# Reading a minibinder's interface with a DUF1795 protein

A lone tryptophan sits on a strand of the target, a DUF1795 domain-containing protein from Myroides, among methionines, tyrosines and neighboring loops. Facing it is a 71-residue minibinder with two helices. All structures and changes in binding here are predictions, not measurements.

Target: MKKIIAIAFLALTTISCNQKVTPPTTLTVENYYTIEMPGNLAPMENLFPNADLQYGNTFKQVYFVATKEAKTEDSDFSAFIDKALARYNKKPNYEIVKENEVRINGLPGKTYELKMSQNETYMYMIQVMIEGQKANYEIISWTTSKNSEVESEKLINIISSFKEI

Starting binder: NEEEEEEDEEIERLLRLIKHLLMALFIFYDDDDDDDGDDDGDGDDGEAEERLIRQLMRAFDRLLNILKRRR

Here is the predicted structure of the unmutated complex.
């Protein structure tokens, strides 16, 4: 009796103590690209109009969106970047703190790190535009400014996993 | 107790969701100047904004229901 109860109790405690990190999922967006989404981000709605991907973790306050614009003969990556940044022209209290040219799996791109505030809420954003063969892509990820040092490397890793198909 | 802790976590989650959806509304949705002035809901941006507003209203309603139960 005591040995059976002790074994059952021990098994229950080991089950409770053996939590696993959820592995990342490879997401495929249409026939345009793949990206590795960490398991602690889940699908969300309405973070960005008409986005391909909308993921986040409301408990951790980490959010990620991706969108694309299919290329035509008139497509211009510089104009795509200008349009993507123009949304901030009317916004109070934003600052581009860093701007870099990058390569994402062989594709040219530009990264922007932004700080912004709204109603006592302070946000840190990483925004990336990528010049693909099939489309121009925009990825926007954000968190609170308090979380930015912990979360920024994780967000960069998600962005770096982007791969046009 | 366990039920009250779950409600506190849900309240915090709803507040954070509302905060970030309001931020998204002001940054990503409200620069559609040429999409305004038609109440039929034309194009993707008008419909997307309506969905966001409905989600905000549902989140507010859920929050208010939790707070009512606590008096």
């Amino acid at each position: 009796m005591k040995k059976i109860i002790a074994i059952a109790f021990l098994a229950l405690t080991t089950i409770s103590c053996n939590q696993k990190v959820t592995p990342p999922t490879t997401l495929t967006v249409e026939n345009y690209y793949t990206i590795e989404m960490p398991g602690n981000l889940a699908p969300m709605e309405n973070l960005f109009p008409n986005a391909d991907l909308q993921y986040g973790n409301t408990f951790k306050q980490v959010y990620f969106v991706a969108t694309k614009e299919a290329k035509t003969e008139d497509s211009d990556f510089s104009a795509f970047i200008d349009k993507a940044l123009a949304r901030y022209n009317k916004k109070p209290n934003y600052e581009i703190v860093k701007e870099n040219e990058v390569r994402i799996n062989g594709l040219p791109g530009k990264t922007y790190e932004l700080k912004m505030s709204q109603n006592e809420t302070y946000m840190y954003m990483i925004q990336v535009m990528i010049e693909g063969q099939k489309a121009n892509y925009e990825i926007i990820s954000w968190t609170t400014s308090k979380n930015s040092e912990v979360e920024s490397e994780k967000l960069i890793n998600i962005i770096s996993s982007f791969k046009e198909i | 107790n366990e039920e009250e802790e779950e409600e506190d976590e849900e309240i915090e989650r709803l507040l954070r969701l509302i905060k970030h959806l309001l931020m998204a509304l002001f940054i990503f949705y409200d620069d559609d100047d040429d999409d305004d002035g038609d109440d039929d809901g034309d194009g993707d941006d008008g419909e997307a904004e309506e969905r966001l507003i409905r989600q905000l209203m549902r989140a507010f309603d859920r929050l208010l229901n939790i707070l009512k139960r606590r008096r």

Every replacement is in the binder. Each mutant is built from, and compared with, the best design so far, called the reference.

## 1. L17S/L21T/Q55R

Suppose L17S/L21T/Q55R were present. Would predicted binding be poorer?

Result: Yes, far poorer. The first-helix leucines only graze the target, near Met44 and Leu47, while binder Gln55 hydrogen-bonds to target Asn46. The mutant cannot be placed reliably, so the cause is unclear. The starting design stays.

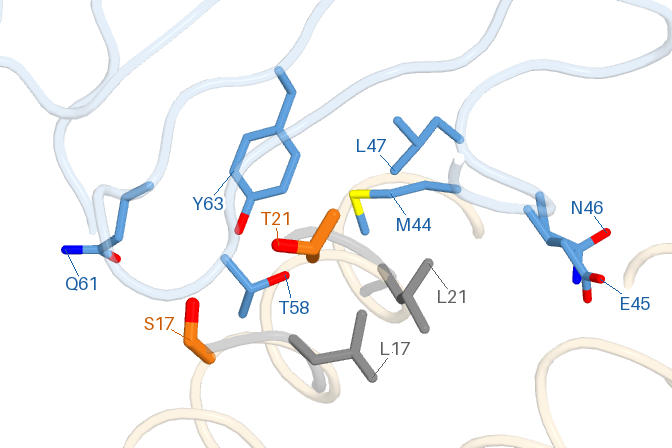
L17S and L21T overlaid on the earlier pose, with old side chains gray, new ones orange and target residues, including Met44, Leu47 and Thr58, blue. Here and below, any dashes link polar atoms that lie close in one sampled model; the text follows the consensus of the predictions, so the two can differ.

## 2. I27N

Does I27N represent an improvement in predicted binding?

Result: No, a large regression, with no dependable pose. Binder Ile27, on the first helix, rests against target Tyr88, Lys91 and Met116. A polar amide probably suits this largely greasy patch poorly. Isoleucine stays.

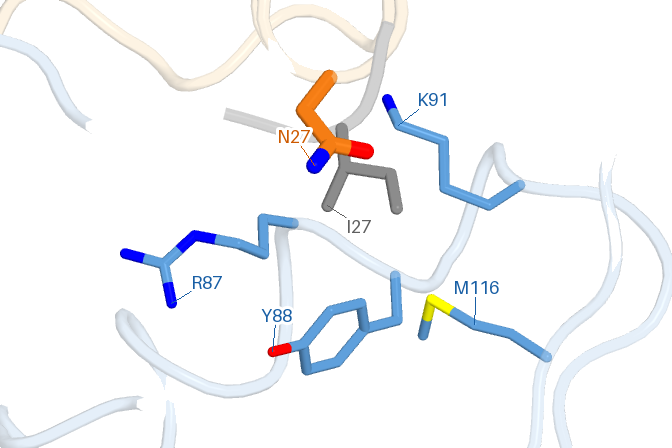
I27N overlaid on the earlier pose, near target Tyr88, Lys91 and Met116.

## 3. F26Y/Y29F/G41A/Q55D

Does F26Y/Y29F/G41A/Q55D hurt predicted binding?

Result: Yes, badly, and it is discarded. In the reference, binder Phe26 hydrogen-bonds through its backbone to target Lys91, loop residue Tyr29 and Gln55 both bond to target Asn46, and Gly41 has no steady partner. Disturbing the Asn46 bonds may matter, but the mutant's pose is too uncertain to tell.

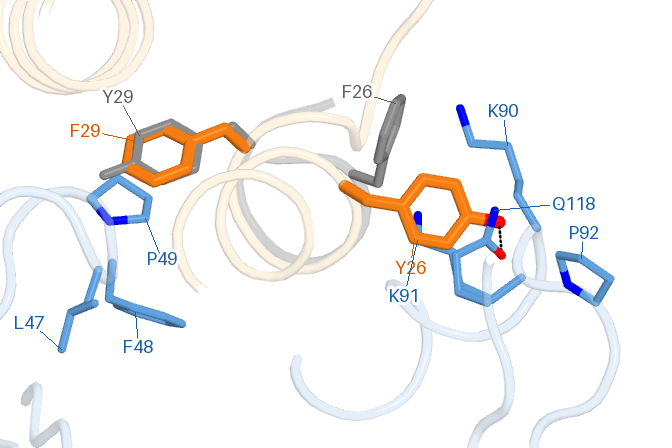
F26Y and Y29F with target Phe48, Pro49 and Lys91.

## 4. R13Y/A24S/D44R/D45L

Suppose R13Y/A24S/D44R/D45L were present. Would the model expect poorer binding?

Result: No, better, and this becomes the reference. On the first helix, Tyr13 keeps arginine's contact with target Thr58 and adds Phe59. Ser24 still touches target Leu47, and its hydroxyl allows a hydrogen bond to that backbone. Second-helix positions 44 and 45 lose touch with target Asn50. The ring and hydroxyl plausibly help, though neither is tested alone.

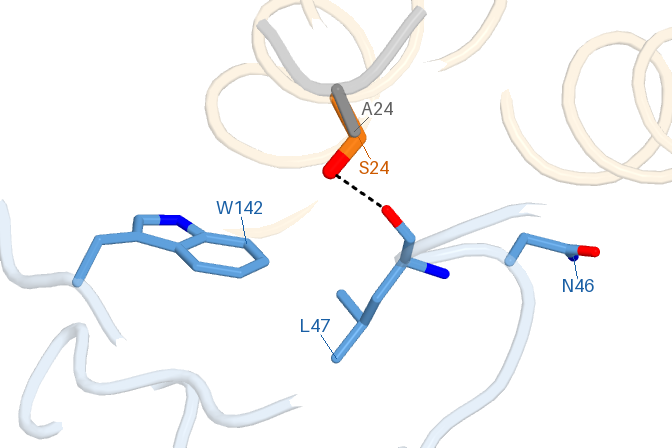
A24S with target Asn46, Leu47 and Trp142.

## 5. R16Y/F26E/I27Q/R51Q

Is R16Y/F26E/I27Q/R51Q a predicted improvement?

Result: No, a steep regression, leaving no trustworthy pose. Binder Arg16 had bonded to the backbone of target Phe59, Phe26 had leaned on target Lys91 and Gln118, and Arg51 had hardly any contact. Another amide at 27 is a suspect, as is losing Arg16. Nothing carries forward.

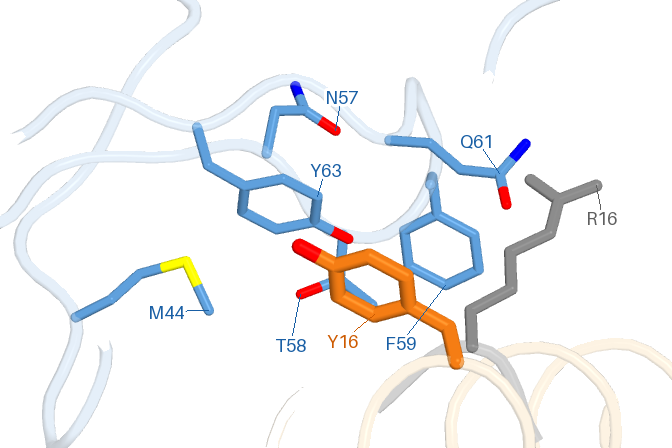
R16Y overlaid on the earlier pose, near target Thr58, Phe59 and Gln61.

## 6. E9A/A48F/L52N

Does E9A/A48F/L52N hurt binding in the model?

Result: Yes, severely, so the reference stands. Binder Glu9 and Ala48 only brush the target, whereas second-helix Leu52 lies against target Asn46. Crowding at 48 or lost packing at 52 could be responsible; no reliable pose emerges to decide.

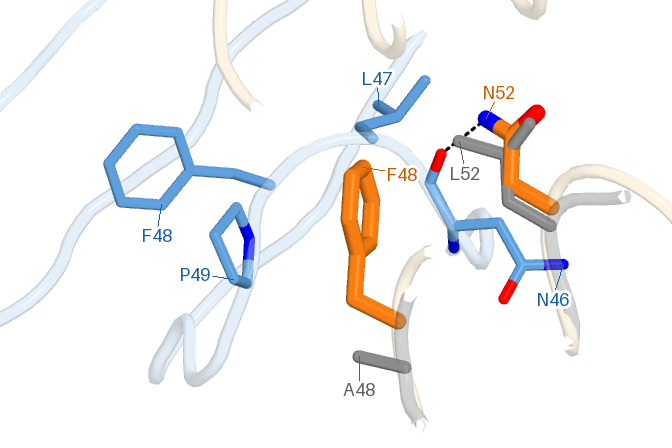
A48F and L52N with target Asn46 and Pro49.

## 7. M23F

Suppose M23F were present. Would predicted binding suffer?

Result: No, it improves, and Phe23 is kept. On the first helix, methionine touches target Gln118 and Met123; phenylalanine meets Met116, Met123 and Trp142. A flat, rigid ring likely fills this methionine and tryptophan pocket better than a flexible chain.

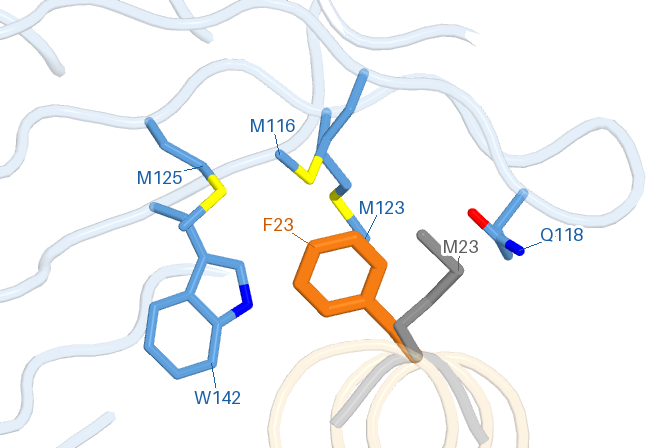
M23F with target Met116, Met123 and Trp142.

## 8. A48L

Does A48L represent a predicted improvement?

Result: No; binding is neither better nor worse. Second-helix Ala48 skims target Asn46 and Pro49, while leucine settles against the proline. That extra contact apparently adds little, and alanine stays.

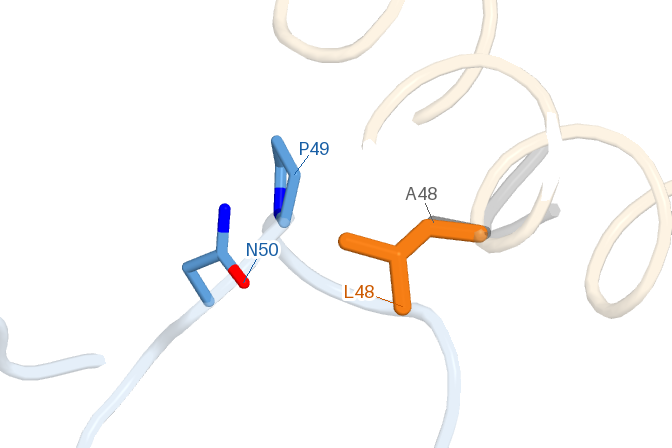
A48L with target Pro49 and Asn50.

## 9. K19F

Does K19F hurt predicted binding?

Result: No, it is essentially unchanged. First-helix Lys19 touches target Thr121, and phenylalanine also reaches Gln118 and Met123. Binder Phe23 gains contact with Gln118 as Phe26 loses it, perhaps an even trade. Lysine stays.

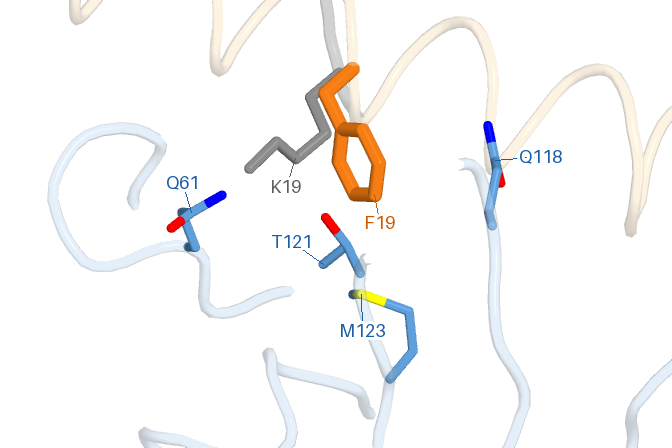
K19F with target Gln118, Thr121 and Met123.

## 10. Y13F/R16E/S24N/D32M

Suppose Y13F/R16E/S24N/D32M were present. Would computed binding be poorer?

Result: Yes, much poorer, and it is dropped. Binder positions 13 and 16 both lose target Phe59, with Glu16 bonding to Gln61 instead. Asn24 shifts its hydrogen bond from the target's Leu47 backbone to Asn46's, and loop residue 32 releases target Lys90. Losing Phe59 may contribute, but the effects cannot be separated.

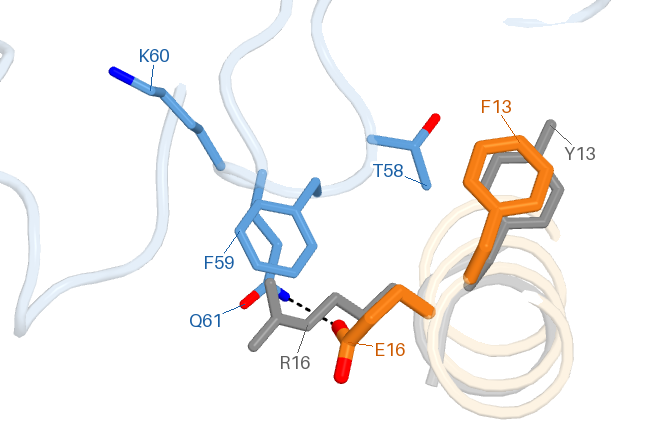
Y13F and R16E with target Thr58, Phe59 and Gln61.

## 11. E9I/H20A/F26D

Does E9I/H20A/F26D represent a predicted improvement?

Result: Yes, and it becomes the reference. Along the first helix, Ile9 packs against target Phe59, which glutamate only grazed. Ala20 keeps histidine's contact with target Tyr63 but loses Met44. Position 26 trades packing on target Gln118 for a salt bridge and backbone hydrogen bond with Lys91. Pairing grease with grease and acid with base could explain the shared gain.

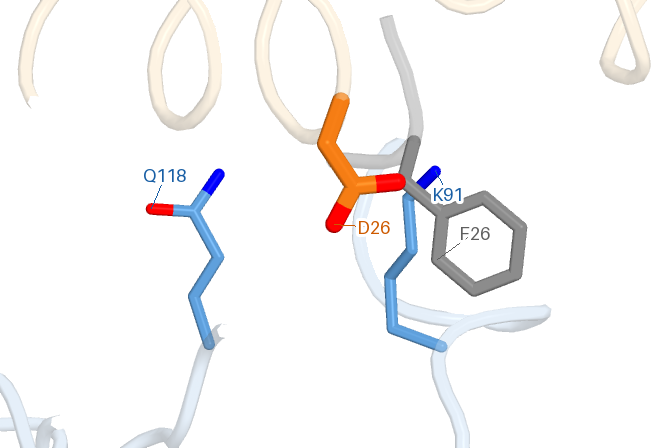
F26D with target Lys91 and Gln118.

## 12. R44G

Does R44G hurt predicted binding?

Result: No, it is about the same. Second-helix Arg44 now hydrogen-bonds to target Asn50, and glycine loses that link, suggesting it is dispensable. With nothing gained, arginine stays.

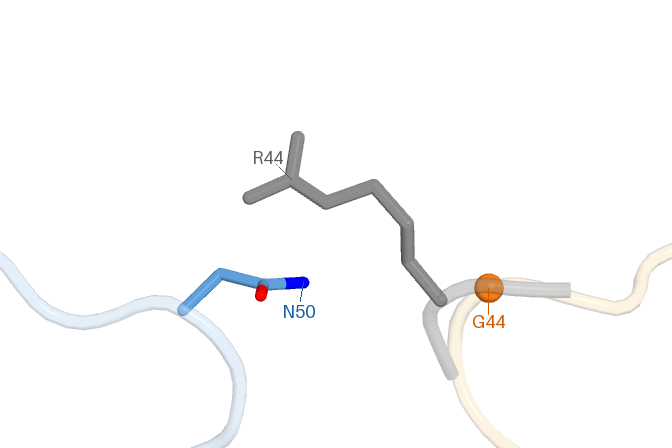
R44G with target Asn50.

## 13. Y13A/R54A/Q55V/R58V

Suppose Y13A/R54A/Q55V/R58V were present. Would predicted binding be poorer?

Result: Yes, so the reference holds. Binder Ala13 keeps target Phe59 but loses Thr58, and Val55 cannot make glutamine's hydrogen bond to target Asn46. These losses are the likelier causes, since second-helix positions 54 and 58 have no steady contact before or after.

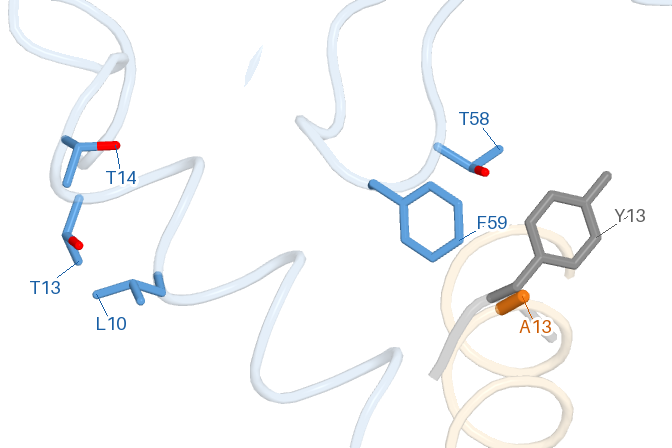
Y13A with target Thr58 and Phe59.

## 14. R16L/A20W/F23Y/R58L

Is R16L/A20W/F23Y/R58L an improvement in the model?

Result: No, a regression, and it is set aside. Binder Leu16 loses the bond to target Phe59's backbone, while position 58 remains out of contact. Binder Trp20 spreads across target Gln61, Tyr63, Met123 and Trp142, but Tyr23 loses Met123, Met125 and Trp142, and Ile27 leaves its patch. The bulky tryptophan may displace better-fitting neighbors.

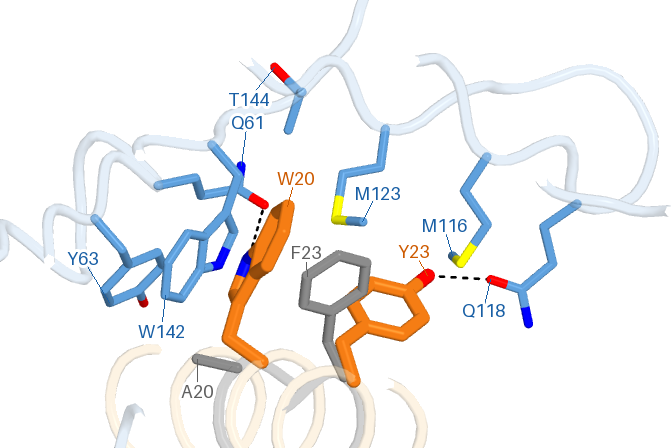
A20W and F23Y with target Tyr63, Met123 and Trp142.

## 15. I27N/Y29F/K68R

Does I27N/Y29F/K68R hurt predicted binding?

Result: Yes, greatly, and it is discarded. Binder Asn27 abandons isoleucine's patch to hydrogen-bond with target Tyr94. Phe29 keeps its packing but, lacking a hydroxyl, loses the bond to target Asn46's backbone. Position 68 stays out of contact, and binder Asp26 loses its salt bridge. Given its earlier solo result, I27N is the leading suspect.

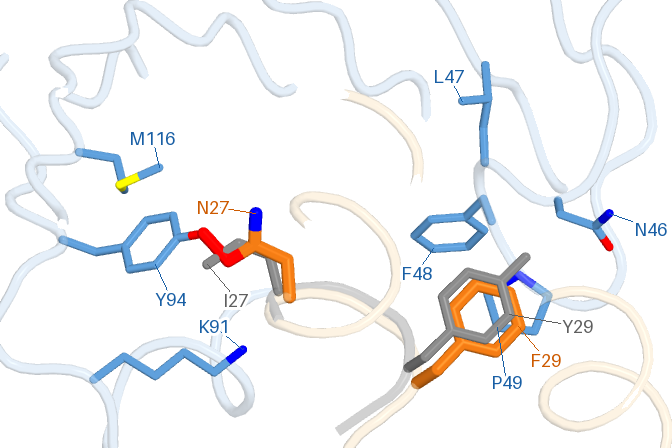
I27N and Y29F with target Asn46, Tyr94 and Met116.

## 16. K19F/L22Q/D36P

Suppose K19F/L22Q/D36P were present. Would predicted binding be poorer?

Result: No, about as good as before, and the reference stays. Binder Phe19 again covers target Gln118, Thr121 and Met123, while Gln22 loses leucine's backbone bond to Gln118. Loop position 36 has no steady partner either way. The changes may cancel or simply matter little.

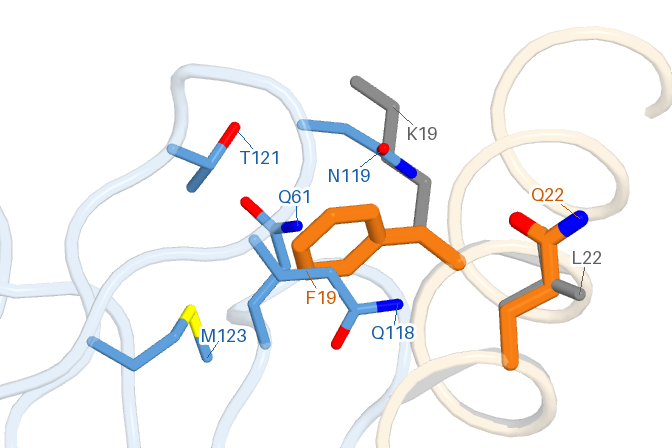
K19F and L22Q with target Gln118, Thr121 and Met123.

## 17. A48L

Does A48L improve predicted binding on the current reference?

Result: No; it is again neither better nor worse. Binder Ala48 already rests on target Pro49, and leucine finds no new partner. Alanine stays.

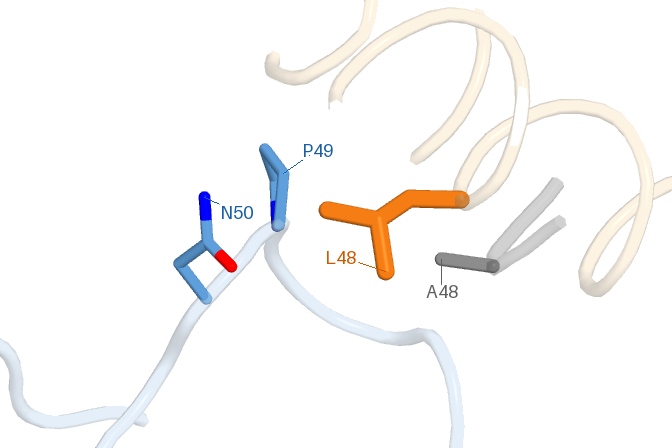
A48L beside target Pro49 and Asn50.

## What this target wants

The best design is mutant 11, carrying E9I/R13Y/H20A/M23F/A24S/F26D/D44R/D45L. It is predicted to bind far better than the start, with a confidently modelled interface.

Final binder: NEEEEEEDIEIEYLLRLIKALLFSLDIFYDDDDDDDGDDDGDGRLGEAEERLIRQLMRAFDRLLNILKRRR

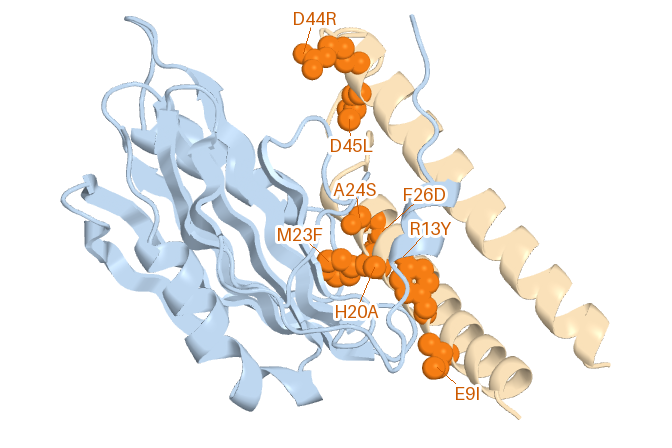
The final complex, with the target pale blue, the binder pale orange and side chains that differ from the start as orange spheres.

The predictions favor a hydrophobic center on the binder's first helix: Phe23 against target Met116, Met123 and Trp142, and Ile27 against target Tyr88, Lys91 and Met116. Single replacements support both. Binder Phe28, never varied, packs beside them on target Phe48, Met125, Ile140 and Trp142.

Around that center, the evidence comes from combined replacements. The favored binder has Ile9, Tyr13 and Arg16 at target Phe59, a small residue at 20, Ser24 bonding to target Leu47's backbone, and acids at 26 and 30 facing target Lys91. It also keeps Tyr29 and Gln55 as hydrogen-bond partners for target Asn46.

Above all, the predictions argue against a polar amide at binder position 27 and, less directly, against losing Arg16 or crowding position 20. Phenylalanine at 19, leucine at 48 and the hydrogen bond from 44 make little predicted difference.